Biochemist: The target is a nucleotidyltransferase from Magnetobacterium: MKDIDRIKQILNESQKELKERFGVTGIGIIGSFARGEQTPESDLDVLVSMDISVSLLEWAGAVNYLSTLLGIKVDVVPVQDIRPELKQTIMQEVIPL

The starting antibody Fv, numbered sequentially along each chain, is: VH: QVQLVQSGAEVKKPGESVKVSCKASGYGSTRYAIHWVRQAPGQGLEWMGWIIIANGNTQYNEKFKGRVTITADKSTSTAYMELSSLRSEDTAVYYCARLSVFDGYWGQGTTVTVSS VL: DIQMTQSPSSLSASVGDRVTITCKASQNVYSFLAWYQQKPGKAPKLLISSATNLQSGVPSRFSGSGSGTDFTLTISSLQPEDFATYFCQQLGPNSVTFGQGTKVEIK

Folding the sequences together gives this model.
Amino acid sequence: MKDIDRIKQILNESQKELKERFGVTGIGIIGSFARGEQTPESDLDVLVSMDISVSLLEWAGAVNYLSTLLGIKVDVVPVQDIRPELKQTIMQEVIPL
Amino acid sequence: QVQLVQSGAEVKKPGESVKVSCKASGYGSTRYAIHWVRQAPGQGLEWMGWIIIANGNTQYNEKFKGRVTITADKSTSTAYMELSSLRSEDTAVYYCARLSVFDGYWGQGTTVTVSS
Amino acid sequence: DIQMTQSPSSLSASVGDRVTITCKASQNVYSFLAWYQQKPGKAPKLLISSATNLQSGVPSRFSGSGSGTDFTLTISSLQPEDFATYFCQQLGPNSVTFGQGTKVEIK
């Protein structure tokens, strides 16, 4: 199992490519990996902010890129998709990059 | 520990198809991408694509799109690579592998020989 | 697609020599590069991940350096068991690509 610090390093390093190729303007780790509760069956959940003009193809490309780098299934959650009543809780747990 | 065990060698004629299996076991065996990579005799390694067994998601090398089909059986934790319309140039060792910026685990390889 | 160009394609060296193999990427691959060793009839074995991370069980005479487009694998003191072909590998947004390989022969 990859430790969170190594995942953070890879995500930080990929940010330029994510912005230039896929329109990702911010990224953070959320969910079980952020809470230290991950299991072998856990997906990596990543919170993103993206340029409003980002296409479905660009979004899918970002998911595939991160999955290729990290080798596991990566779920990308746009910030605008967070329900308002949960936003404070999620932002308190997020590991920003 | 991560282990990838592949099906045995195949001898095929031009125009036929071959399907190679890769049984994955160990940590995260269905959640990590299984890559297919081939190596023709005396040549380098050539990436064909990947699948995540758990959900069937794939990415293909565009060079092979249309001739290669990568599938999985979640219940047996097995990935498959099928290459159609075989030519002599497809003679190679076919590997499955778990690749990432952290790791590289490889199956033992499956020799596919295409001859008339 | 990103092309990985290795040099040299082959070399001969004596036991104890310092061996340097280079890999050049056609585009920035950051540190997302690995080095593999492959012996005849065997699957590749990971030596170095993320350009510089030596894998467990790999002798400390192996090291990796570089980032961006220029990468180097160094064997500080060549041993008889190091006869093999060495490959670099990158992980990119659209593909995984390998260098064409460097065959190391021991005199």

Every structure and outcome here is computed, not measured.

Is the binder predicted to be weaker or stronger with VL L91->E?

Structural biologist: Much weaker. The leucine rests against target T68, while the glutamate candidate has no reliable pose. Putting a charge at a packed position is plausibly costly. The starting design remains the baseline.

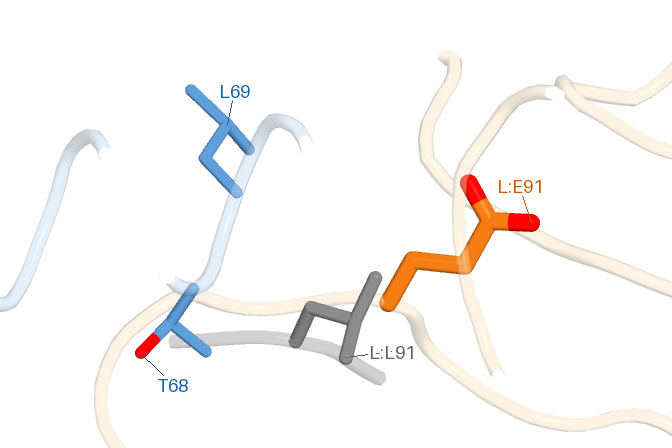
VL L91->E beside target T68 and L69, with the old side chain gray, the new one orange and target residues blue. Dashes in these pictures mark polar contacts in a single prediction; the text goes by what most predictions agree on, which may be fewer bonds.

Biochemist: Does VL G92->M leave predicted binding increased, decreased or unchanged?

Structural biologist: Sharply decreased. The glycine only grazes target Y65 and T68, and with methionine the binder cannot be placed confidently. This loop may need glycine's small size or backbone freedom.

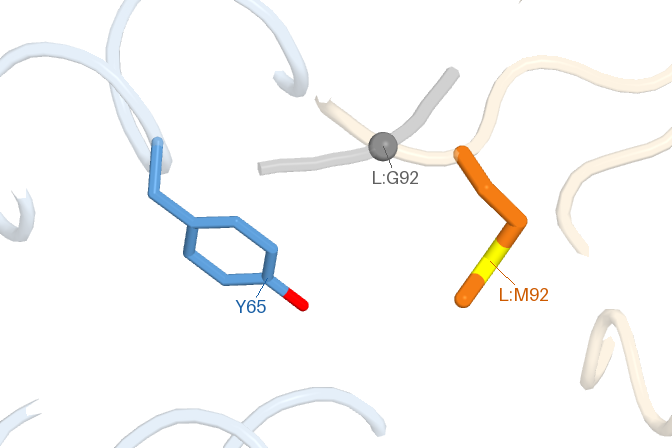
VL G92->M with target Y65.

Biochemist: Is VH S100->D + VH F102->W + VL L91->H a predicted upgrade?

Structural biologist: No, a large downgrade. In the baseline, the serine meets target L70, the phenylalanine covers target K2, R6, I7, I10 and L70, and the leucine meets target T68. No trustworthy pose emerges, and this candidate alone cannot assign blame.

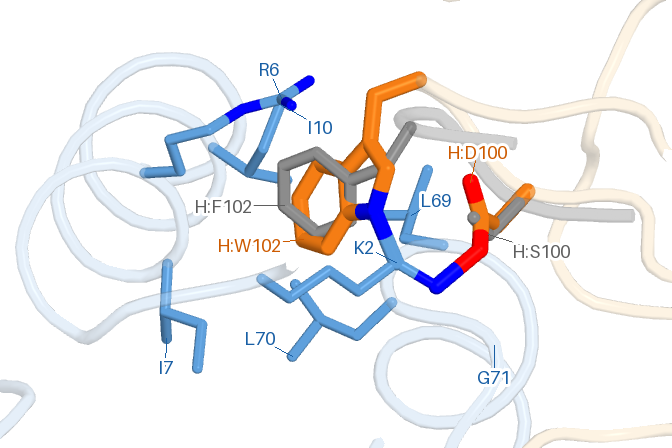
VH S100->D + VH F102->W among target K2, R6, I10 and L70.

Biochemist: Is VH N55->D + VH F102->W + VL N53->Y expected to make binding less effective?

Structural biologist: No, more effective in the prediction, so this becomes the baseline. The aspartate keeps the contact with target K73 and adds a salt bridge. Tryptophan covers the same residues as phenylalanine. The tyrosine hydrogen-bonds to target Q9, where asparagine merely brushed target R6. Any of the three could contribute.

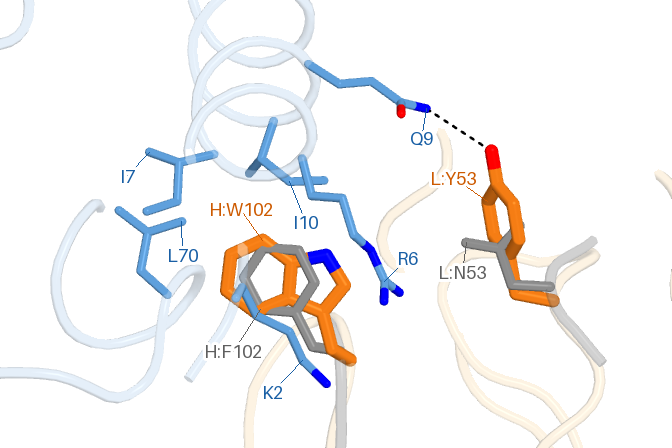
VH F102->W + VL N53->Y near target K2, R6, Q9 and I10.

Biochemist: Weaker or stronger: that baseline with VL L91->H alone?

Structural biologist: Predicted to be far weaker. Histidine keeps leucine's contact with target T68 and even hydrogen-bonds to its backbone, but VL P93 loses target F22. Together with the glutamate result, this suggests the site prefers a nonpolar side chain.

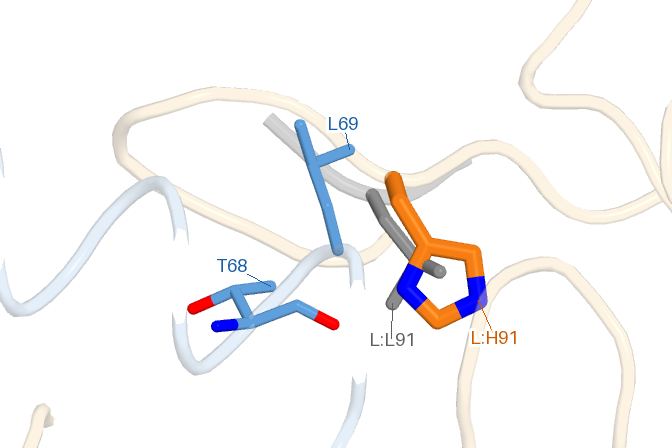
VL L91->H beside target T68 and L69.

Biochemist: How would you classify the effect of VL G92->E?

Structural biologist: Computed binding is greatly decreased. Glycine's glancing contacts with target Y65 and T68 give way to an uncertain pose. Both a charged and a nonpolar replacement fare badly, pointing to limited room or backbone geometry.

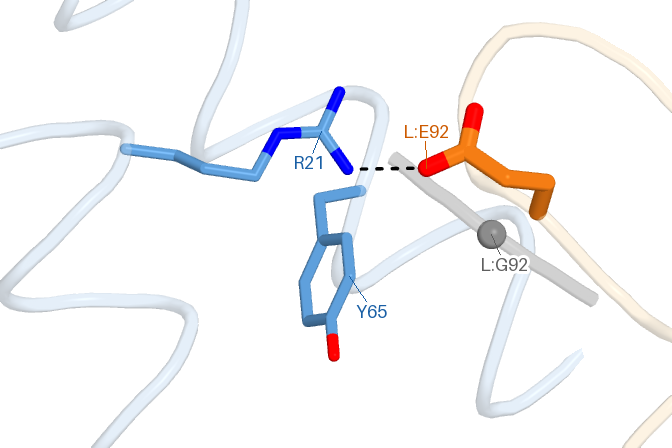
VL G92->E with target R21 and Y65.

Biochemist: Is VH R31->L + VH Y32->W + VL G92->M an upgrade?

Structural biologist: No, a steep predicted downgrade. Leucine lies against target E41 and D43 but cannot make arginine's salt bridges to them. Tryptophan scarcely reaches target G71 and I72, where tyrosine sat snugly. Methionine finds target E17, while neighboring VL P93 loses target R21 and F22. All three edits may share the cost.

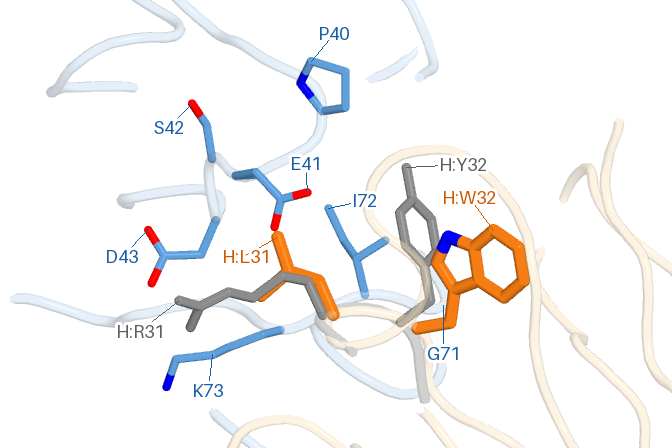
VH R31->L + VH Y32->W near target E41, D43, G71 and I72.

Biochemist: Does VH S100->D by itself render the binder less effective?

Structural biologist: No, it is predicted to be more effective, and it joins the baseline. Aspartate keeps serine's contact with target L70, adds target G71 and forms a salt bridge with target K2, which VH D103 also engages. That charge pairing probably helps, though nearby contacts shift too. The earlier triple containing this edit now looks to have suffered from VL L91->H.

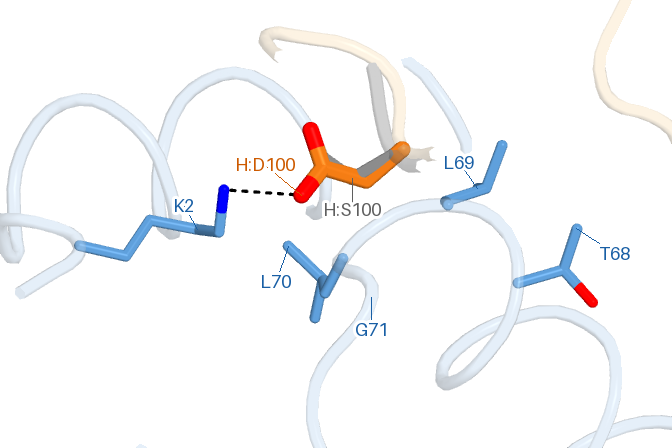
VH S100->D with target K2, L70 and G71.

Biochemist: Weaker or stronger with VH W102->L?

Structural biologist: Weaker, as modelled, so tryptophan stays. Its rings lie over target R6, Q9 and I10, while leucine touches target K2, R6 and I10. A broad aromatic face probably covers this helix better.

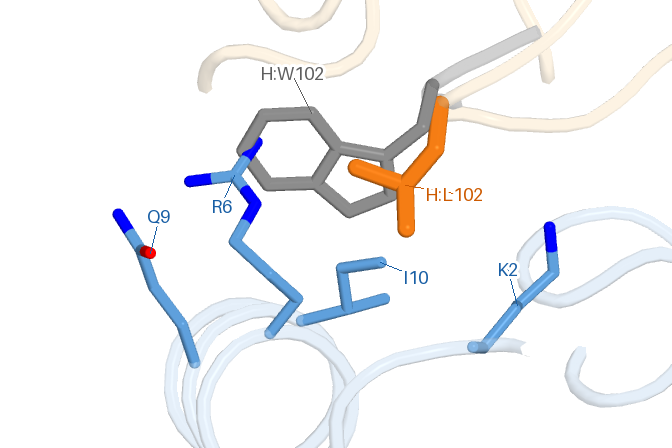
VH W102->L against target K2, R6, Q9 and I10.

Biochemist: Is binding increased, decreased or unchanged by VH R31->I?

Structural biologist: The prediction is a large decrease. Arginine pairs with target E41 and D43 and hydrogen-bonds to the backbone of that loop, whereas isoleucine holds no consistent contact. The salt bridge from VH D55 to target K73 also disappears. A hydrophobic side chain seems poorly suited to this polar loop.

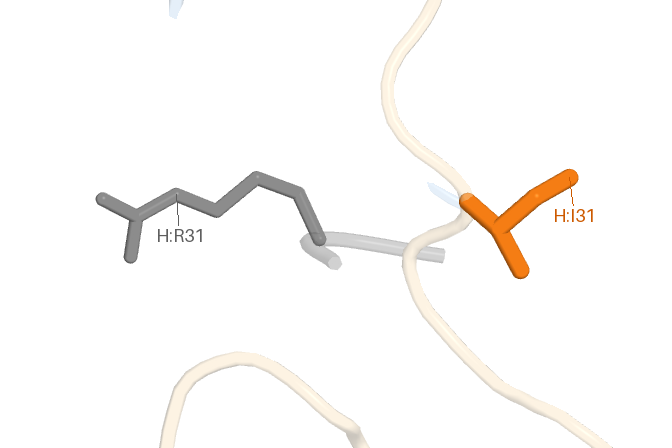
VH R31->I, with the old binder laid onto the new pose and no target residue near enough to draw.

Biochemist: Would VH D100->V be an upgrade?

Structural biologist: No, a major computed downgrade. Valine cannot reproduce aspartate's salt bridge to target K2, and its branching may fit poorly beside target L70 and G71. Without a dependable pose, the cause remains an inference.

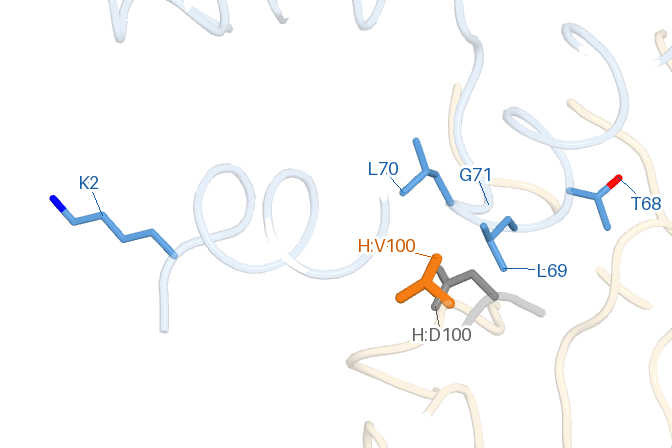
VH D100->V near target K2, L70 and G71.

Biochemist: Does VL P93->R make binding less effective?

Structural biologist: Yes, less effective in the prediction. Proline nestles among target E17, R21, F22 and Y65. Arginine gains a salt bridge to that glutamate but gives up the other three. The new charge pair apparently cannot replace the compact ring's fit.

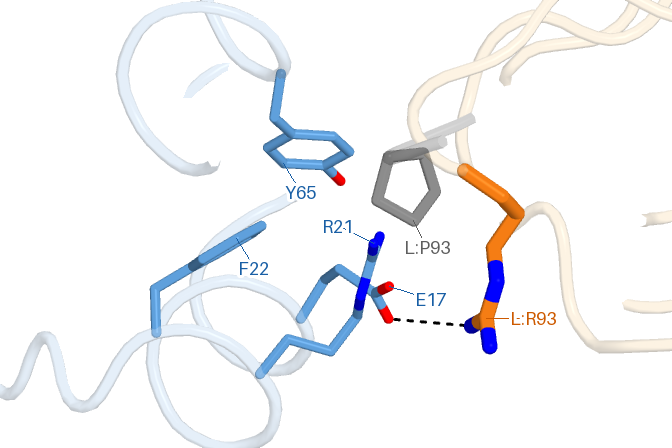
VL P93->R among target E17, R21, F22 and Y65.

Biochemist: Weaker or stronger with VH N57->G?

Structural biologist: Neither: predicted binding is about the same, and the baseline stands. Glycine drops asparagine's hydrogen bond to target N64 and makes no lasting contact, suggesting that bond contributes little.

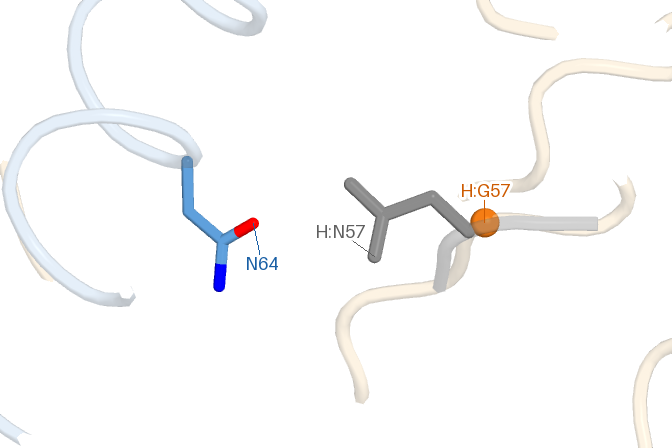
VH N57->G beside target N64.

Biochemist: How does VH R31->N classify: increased, decreased or unchanged?

Structural biologist: Predicted binding is increased, and the edit enters the baseline. Asparagine gives up the salt bridges to target E41 and D43 but hydrogen-bonds to the backbone of target P40, E41 and S42. Its main chain still bonds to target K73. Considering leucine and isoleucine too, hydrogen bonding to this loop seems more important than positive charge.

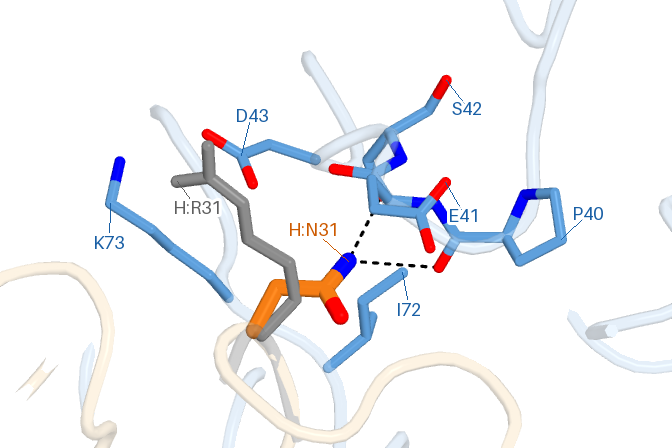
VH R31->N with target P40, E41, S42, D43 and K73.

Biochemist: Is VH W50->Y an upgrade?

Structural biologist: No, a predicted downgrade. Tryptophan lies along target N64 and S67 and hydrogen-bonds to target T68, while tyrosine only skims them. VH Q59 also loses its bond to target T68, and VH D55 its salt bridge. The smaller ring probably cannot span this stretch of helix.

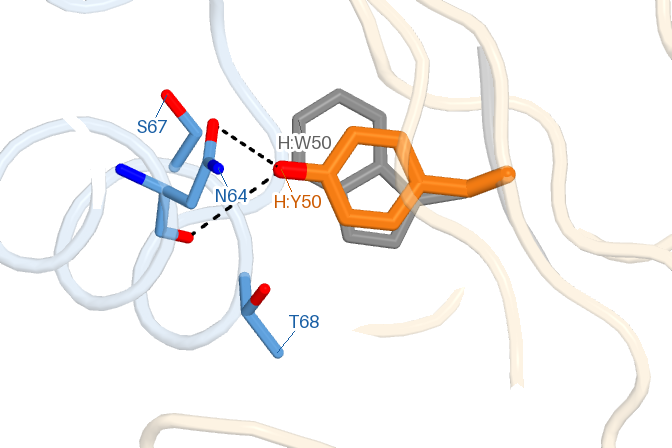
VH W50->Y beside target N64, S67 and T68.

Biochemist: Does VL F32->V leave the binder less effective?

Structural biologist: Yes, far less effective, as computed. Phenylalanine spans target I10, E13, S14 and L69, and valine retains only target I10 and L69. Several VH contacts also rearrange, so the ring may help seat the whole Fv.

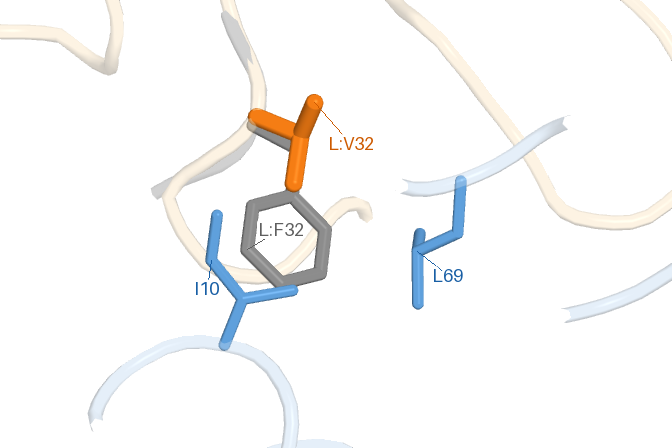
VL F32->V with target I10 and L69, the old binder laid onto the new pose.

Biochemist: Which design is best overall?

Structural biologist: The baseline carrying VH R31->N + VH N55->D + VH S100->D + VH F102->W + VL N53->Y. It has a confidently modelled interface and is predicted to bind far better than the start.

Its sequence is: VH: QVQLVQSGAEVKKPGESVKVSCKASGYGSTNYAIHWVRQAPGQGLEWMGWIIIADGNTQYNEKFKGRVTITADKSTSTAYMELSSLRSEDTAVYYCARLDVWDGYWGQGTTVTVSS VL: DIQMTQSPSSLSASVGDRVTITCKASQNVYSFLAWYQQKPGKAPKLLISSATYLQSGVPSRFSGSGSGTDFTLTISSLQPEDFATYFCQQLGPNSVTFGQGTKVEIK

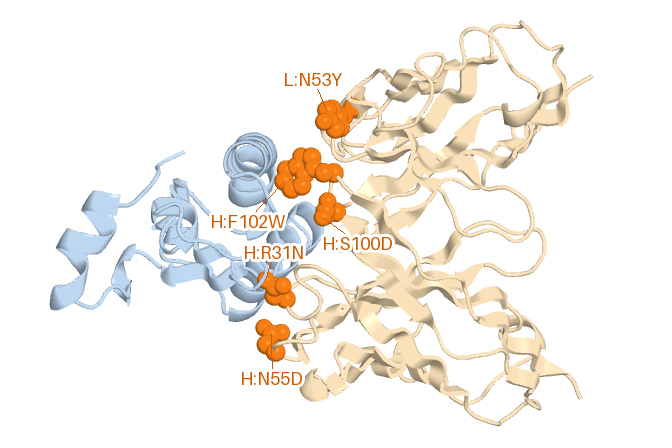
The final complex, with the target pale blue, the binder pale orange and side chains that differ from the start as orange spheres.

Biochemist: What does this target want from a binder?

Structural biologist: The predictions favor aspartate at VH 100 facing target K2, and asparagine at VH 31 bonding to the backbone of target P40 through S42. Aspartate at VH 55 pairs with target K73, and tyrosine at VL 53 ends up bonding to target R6, though neither edit is tested alone.

They also favor large aromatics against the helices: tryptophan at VH 50 by target N64 and T68, tryptophan or possibly phenylalanine at VH 102 over target R6 and I10, and phenylalanine at VL 32 between target I10 and L69.

VL 91 to 93 fare best as leucine, glycine and proline. The predictions argue against polar side chains at VL 91, bulk at VL 92, arginine at VL 93, aliphatic replacements at VH 31 or VH 100, and shrinking the aromatics. An added hydrogen bond or salt bridge does not necessarily repay lost packing.